# Side-chain swaps in a minibinder against a Eubacteriales terminase

The target was a terminase from Eubacteriales, possibly a single domain of the protein. The site was a β-sheet with its neighbouring helices and loops. The starting 68-residue minibinder paired a strand with each edge of that sheet and laid two helices across its face.

Target sequence: MSGNLVKKGQVGALQTLENFIFQTGLENVKTSINTKTGTASITGSKDGYQYTTTVKREKHGVVQTQASFETNLGKEALISQVKQLLKEGYRQREVADMLGISQSLVSKYSRY

Starting design: DEEEEELEIVFTSSSSSSSLSKKAFKAIFRFLLILLGISEELIEKIEEKVERFFSAPEPNKVRRFRFN

Co-folded model of the target and the binder:
């Protein structure tokens, strides 16, 4: 019964994460989970930057992604960032989340 | 890829209710990792990387880490 291992006695880990979030002062925090892909993510913004943290469970471990990108970029700068991230092998959905834009816009910008 | 189950919760910074929504956010974050079957040991390591990232974020950059 794995649920028994997650008792209130694990409050120390929760307090550490809570203190971290307070220290960052992030706004517009969004969380998501996709149980079929084994992915969880958190995004938030502060001082003109969007911060994204994603965790993906794989067969033999866990992969974590951390990203920090300026918001309110001009169109040309945003297109350049979309292209660079796709070139690095990130999927369009991941690029959309990291930049705070729609996947439709990522697809459009990938063609410039 | 867009047809999978997603739970999206948006918290906005607000002076009067921020402490309560902060606790819900933290509970949800840890809960999400547990739902994915990630061990507490790995969760702690992940949290350390996140804390280090926010202490010295690299602008306009993305990093990937693998934990065994």
């Amino acid at each position: 019964m794995s649920g028994n291992l997650v008792k209130k006695g694990q409050v120390g880990a929760l307090q550490t994460l809570e203190n971290f979030i307070f220290q960052t002062g992030l706004e517009n925090v969004k969380t998501s989970i996709n149980t079929k892909t084994g992915t969880a993510s958190i995004t938030g913004s502060k001082d003109g930057y969007q911060y994204t943290t994603t965790v993906k469970r794989e067969k033999h471990g866990v992969v974590q992604t951390q990203a920090s990108f300026e918001t309110n970029l001009g169109k040309e700068a945003l297109i350049s960032q979309v292209k660079q991230l796709l070139k690095e092998g990130y999927r369009q959905r991941e690029v959309a989340d990291m930049l705070g834009i729609s996947q439709s816009l990522v697809s459009k910008y990938s063609r410039y | 890829d867009e047809e999978e189950e997603e739970l999206e919760i948006v918290f906005t910074s607000s002076s009067s209710s921020s402490s309560l929504s902060k606790k819900a956010f933290k509970a949800i974050f840890r809960f999400l990792l547990i739902l994915l079957g990630i061990s507490e040991e790995l969760i702690e390591k992940i949290e350390e990387k996140v804390e280090r990232f926010f202490s010295a974020p690299e602008p306009n950059k993305v990093r990937r880490f693998r934990f065994n």

All structures and outcomes here are computed predictions, and none was checked by experiment. At each step, a script applied a set of swaps to the running best, which was replaced only if the variant improved on it.

## The helices and the strand edges

In the L32V/G37Y variant, the predicted interaction with the target was weakened. Binder L32, in the first helix, had rested on target A40, whereas valine only grazed I33. The loop tyrosine, like the glycine before it, hardly reached target R57. Binder F25 and F29 also left target I42, and binder L36 left I33, suggesting a loosened helix. The starting design was retained.

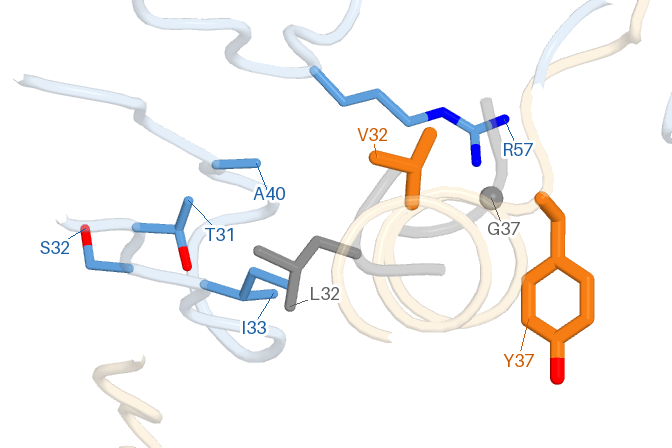
L32V and G37Y near target I33, A40 and R57, with old side chains in gray, new ones in orange and target residues in blue. The close-ups each come from a single predicted structure, whose polar contacts are dashed; the text counts only contacts that most of the models share.

In the P59I/R63L variant, modelled recognition of the target was poorer than in the running best, and neither swap was kept. Isoleucine at loop position 59 still lay against target Y49, and leucine in the second strand kept the backbone hydrogen bond to target Q66. The contacts did not explain the decline.

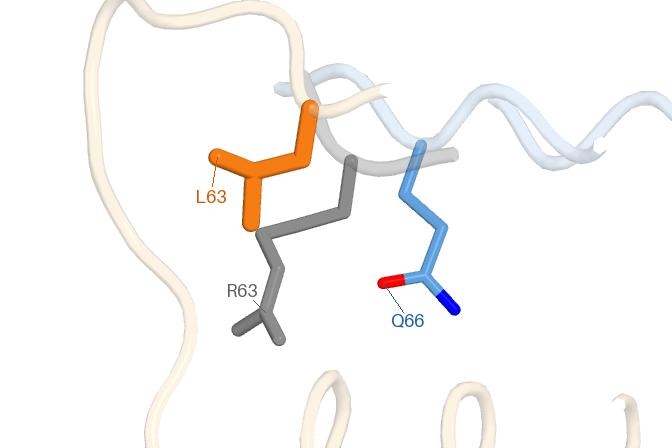
R63L beside target Q66.

For predicted binding, E6Q with F25L and G37A was inconsequential, so the running best stood. Glutamine in the first strand gave up the salt bridge to target R93 and leaned on N34. Leucine in the first helix kept target I42 and added L26, while alanine stayed marginal to R57. Binder L36 gained target T35. The salt bridge appeared dispensable, or was offset by the new packing.

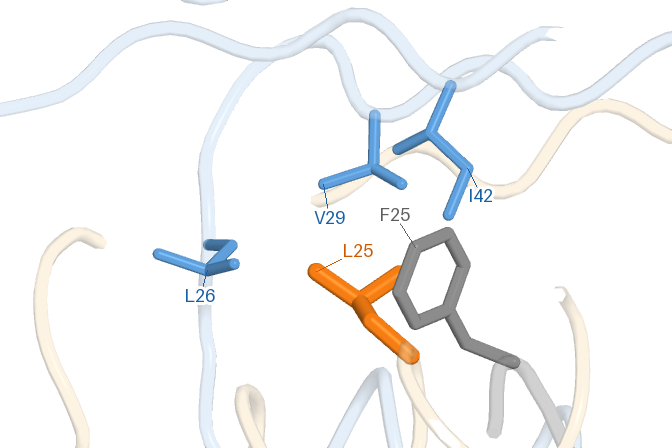
F25L near target L26, V29 and I42, with the old binder overlaid on the new pose.

Basically, K26M with V50M pushed predicted binding nowhere, and the pair was dropped. Binder position 26 had no stable contact with either side chain. In the second helix, the longer M50 reached target T53, which valine had only brushed, but the salt bridge from binder E8 to target K30 disappeared.

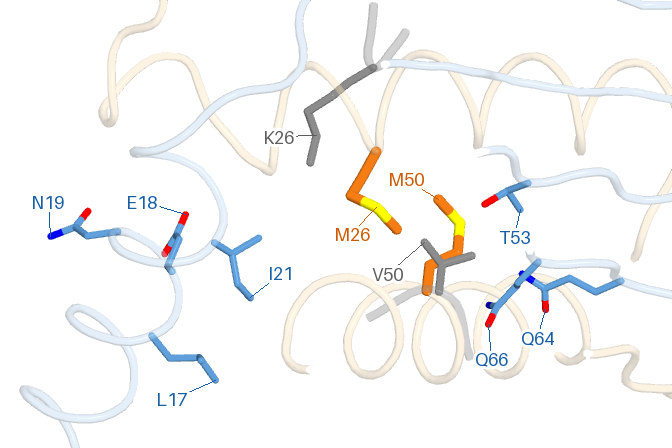
V50M and K26M with target L17, I21, T53, Q64 and Q66.

In the E2L/E51Q variant, the modelled interaction was preserved, and the running best was unchanged. Neither binder position, one in the N-terminal tail and one in the second helix, engaged the target before or after. Binder R64 picked up target T65 without evident benefit.

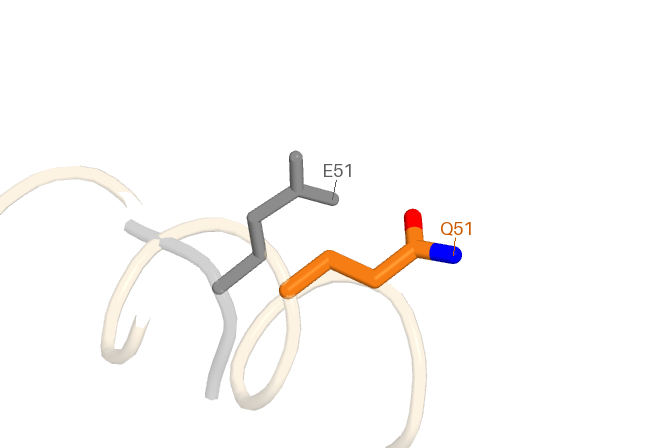
E51Q with the old binder overlaid on the new pose and no target residue close enough to draw.

In the F11Q/F65I variant, predicted recognition fell below that of the running best, and the swaps were discarded. Binder F11 had packed on target V29 and made backbone hydrogen bonds with N28 and V29; glutamine held none of these. Isoleucine in the second strand kept its backbone bond to target Q64 but lost the packing on Q66. The pose shifted, and binder E6, E8 and I9 lost their bonds to target R93, K30 and T31, respectively. The aromatic ring at 11 may have anchored the first strand, although it was not swapped alone.

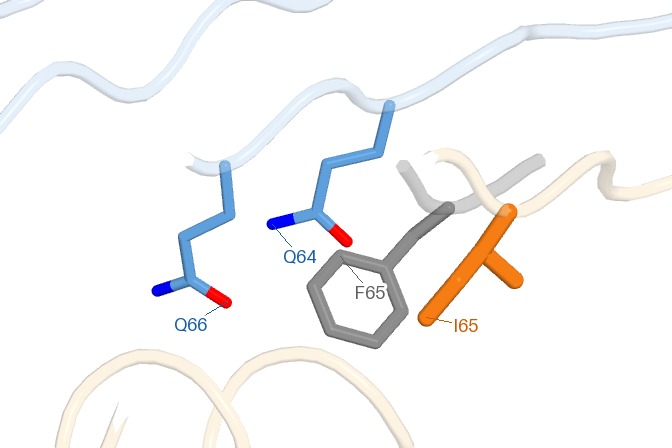
F65I beside target Q64 and Q66.

## The sheet face and adjoining loops

For computed binding, F29M with K49N was beneficial, and this variant became the running best. In the first helix, F29 had contacted target I42, while flexible methionine spread over I42, T53 and V55. In the second, K49 had only skimmed target Q64 and Q66. Asparagine packed against and hydrogen-bonded to Q64 and formed a backbone bond to Q66, its short amide plausibly suiting these glutamines. Binder L36, L42 and I46 gained contacts with target T35, V62 and Q64, respectively, though the salt bridge to R93 was lost. Neither swap could be credited alone.

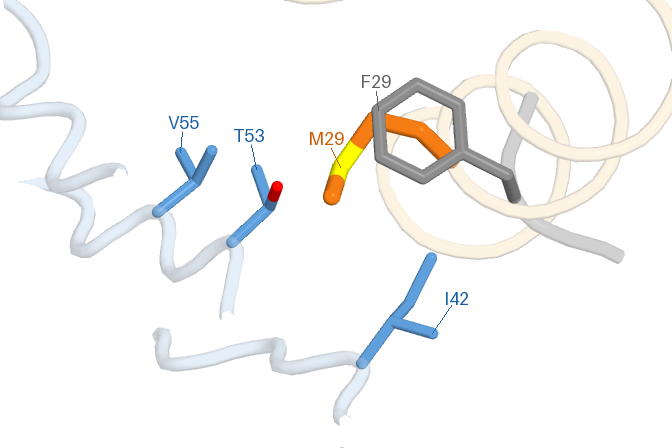
F29M near target I42, T53 and V55, with the old binder overlaid on the new pose.

Together, L7F, F54N and F65R pushed predicted binding downward and were not adopted. Both strand swaps kept their backbone bonds, to target I33 and Q64, and binder F7 added packing on I33. In the second helix, however, asparagine lost the contact of F54 with target Y51. Binder L42 and I46 also lost their hold on target V62, V55 and Q64, so this helix may have been less well seated.

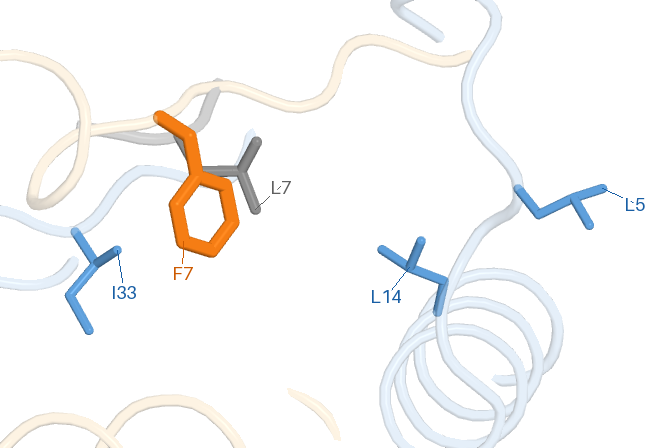
L7F near target L5, L14 and I33.

In the S13Y/K61I variant, the computed interaction was weakened, leaving the running best in place. Tyrosine in the loop after the first strand packed on target I21 and F22, where serine had made only glancing contacts. Isoleucine in the second strand retained the backbone bond to target S68. Binder L20 lost target K46, but the contacts offered no clear cause.

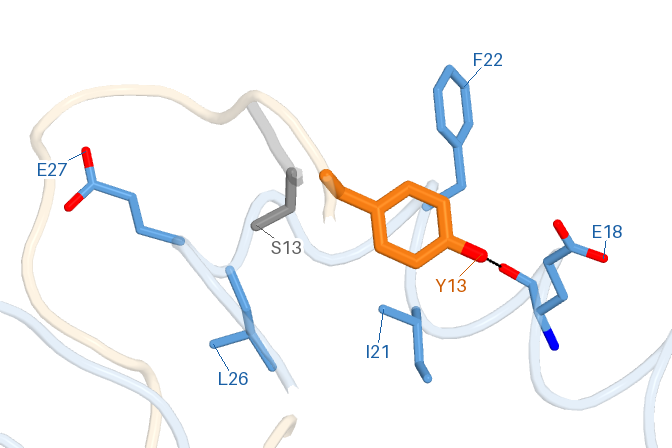
S13Y near target I21, F22, L26 and E27.

In the I9V/L35F/L42G variant, recognition was predicted to be poorer, and the set was rejected. Binder V9 still touched target L14, but its backbone partner moved from T31 to I33, suggesting a slipped strand. Phenylalanine in the first helix added target Q10 and A13 to its I33 contact. Glycine, which lacks a side chain and tends to destabilize helices, lost the contact of binder L42 with target V62. Either disturbance could have outweighed the added packing.

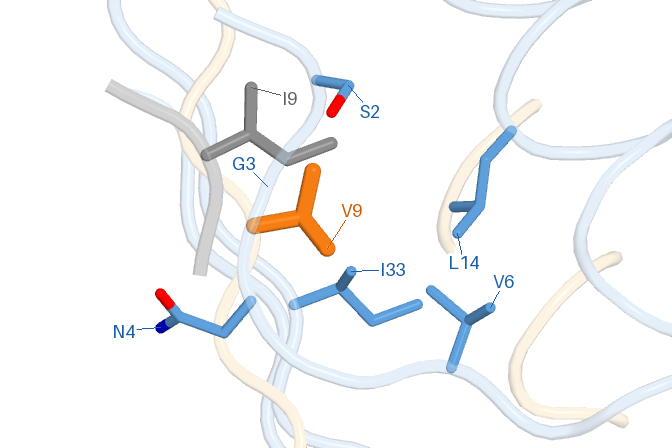
I9V near target V6, L14 and I33, with the old binder overlaid on the new pose.

For modelled binding, S15D with A24L and F67Y was harmful, and none was carried forward. Aspartate brought the binder loop against target G25. Leucine in the first helix traded target Q23 for F20 and L26 while keeping T24. Tyrosine in the second strand kept its contacts and added a hydrogen bond to target Q64. Binder I46 and N49 lost their bonds to that same glutamine, so the new hydroxyl may have competed with them.

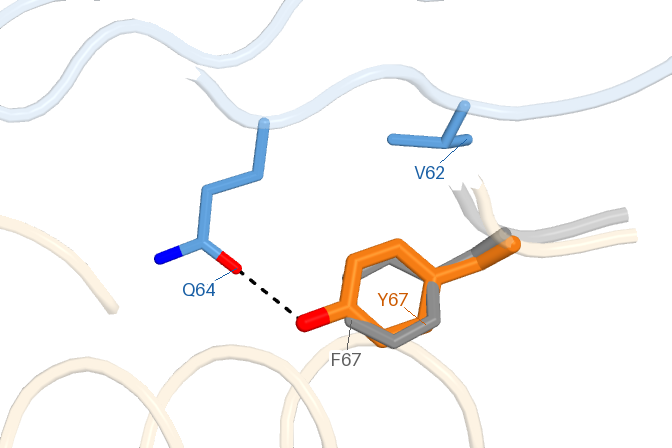
F67Y beside target V62 and Q64.

In effect, V10T with R66Y left predicted binding where it was, and the running best remained. Threonine in the first strand loosened the contact with target K30. Tyrosine in the second still covered target V63 but could not keep the salt bridge to E58. Binder S18 gained a backbone bond to target K46, while binder L36, L42 and I46 each lost some contact.

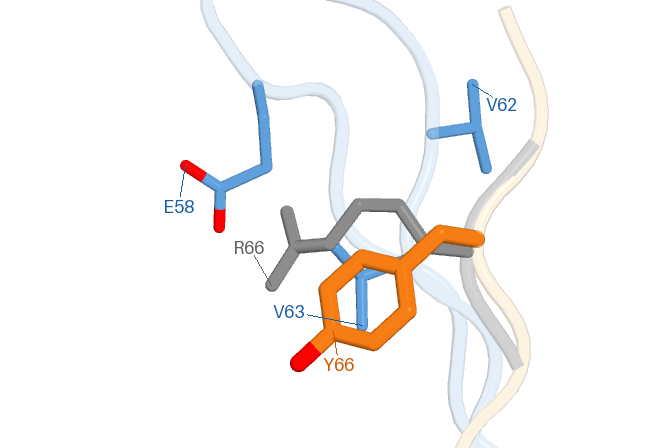
R66Y near target E58, V62 and V63.

## The tail, loops and first helix

In the E4F/L20I variant, the predicted interaction was strengthened, making it the running best. Binder E4 had had no stable partner, whereas phenylalanine lay against target L5. In the loop before the first helix, isoleucine kept leucine's contacts with target L26 and K46 and also reached Y51. Binder R64 gained a hydrogen bond to target Y90. Both swaps added nonpolar packing, and either may have contributed.

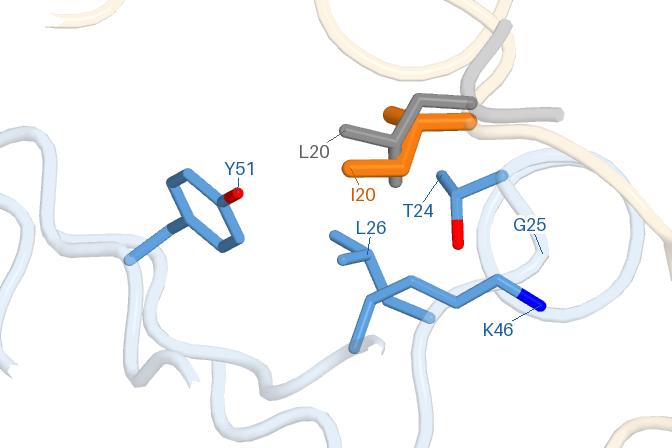
L20I near target L26, K46 and Y51.

In the L36E/F53Q variant, modelled recognition was poorer than in the running best, which was retained. Glutamate at the end of the first helix kept target I33, G38, T39 and R57 but lost T35 and A40, and placed a charge on a largely nonpolar patch. Glutamine in the second helix exchanged packing on target Y51, A67 and S68 for hydrogen bonds to the latter two. Binder L32 also left target A40. The polar bonds apparently did not repay the lost hydrophobic cover.

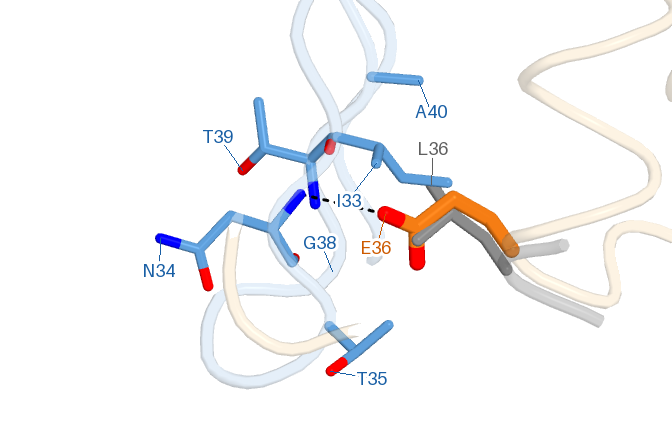
L36E near target I33, T35, G38, T39 and A40.

For predicted binding, E2L with S21N and R63T was beneficial, and all three were carried forward. Binder L2 made no lasting contact. Asparagine, just before the first helix, kept serine's contacts with target T24, and its longer side chain added a hydrogen bond to the Q23 backbone. Threonine, which favors strands, kept the backbone pairing with target Q66, and binder I38 gained target R57. The new hydrogen bond was a plausible contributor, but was not isolated.

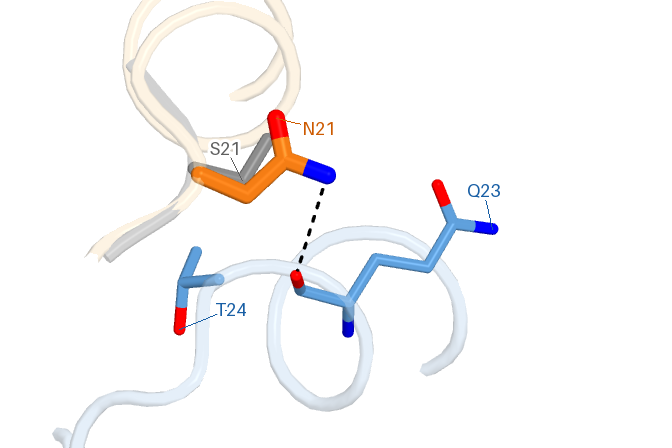
S21N beside target Q23 and T24.

Basically, E6S, V10T and E58K moved computed binding neither way and were not kept. Serine in the first strand settled against target N34, while threonine again loosened the contact with K30. Binder loop position 58 only skirted target S68, whichever charge it carried.

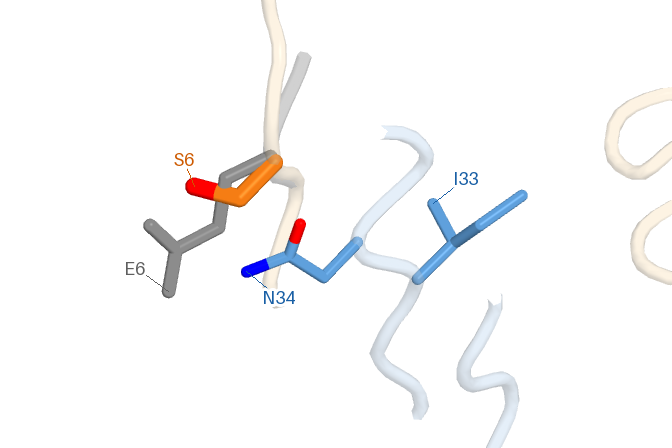
E6S near target I33 and N34.

In the I28A/R66Y variant, the predicted interaction was preserved, and the running best stood. Alanine in the first helix largely gave up the packing of isoleucine on target L17, F20, I21 and I42, and tyrosine again lost the salt bridge to target E58. A new salt bridge from binder E5 to target K36, and contact between binder F25 and target T24, may have compensated.

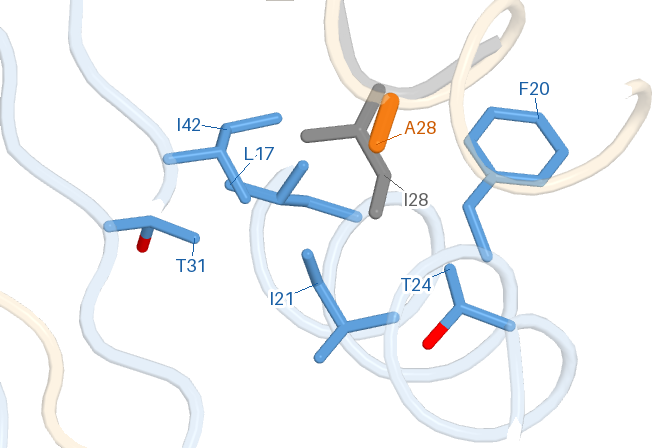
I28A near target L17, F20, I21 and I42.

## The whole interface

The best design carried E2L, E4F, L20I, S21N, F29M, K49N and R63T. It was predicted to bind far better than the start, with a confidently modelled interface.

Final design: DLEFEELEIVFTSSSSSSSINKKAFKAIMRFLLILLGISEELIEKIEENVERFFSAPEPNKVTRFRFN

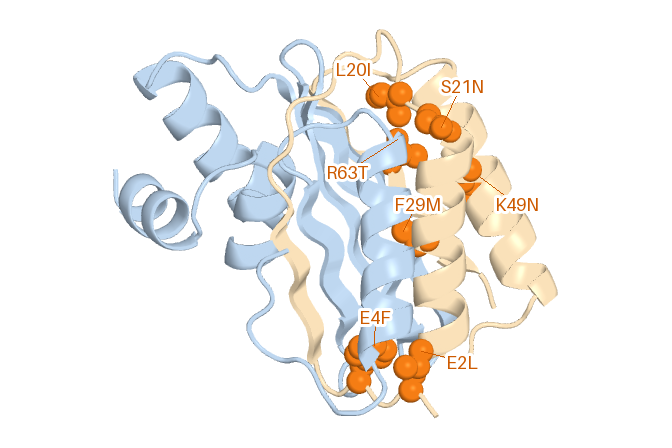
The final complex, with the target in pale blue, the binder in pale orange and side chains that differ from the start as orange spheres.

The predictions favored backbone pairing along both edges of the target sheet. Binder L7, I9 and F11 paired with target I33, T31 and V29, and F11 rested its ring on target I21 and F22. Binder N60, K61, T63, F65 and F67 ran along target S68, Q66, Q64 and V62.

Between the edges, the models favored hydrophobic side chains: binder M29 over target I42, T53 and V55; binder L32 and L36 around target I33 and A40; binder L42 on target V62; and binder I20, F53 and F54 around target Y51. Short amides suited the polar rim, with binder N49 at target Q64 and N21 at the target Q23 backbone. Salt bridges to target R93 and E58 appeared expendable, and binder positions 6, 10, 28 and 66 tolerated the swaps tried.

The predictions argued against polar side chains at binder positions 11, 36, 53 and 54, smaller ones at 32 and 42, and changes that displaced the first strand or disturbed the hydrogen bonds to target Q64. Because swaps always came in groups, these preferences remained inferences.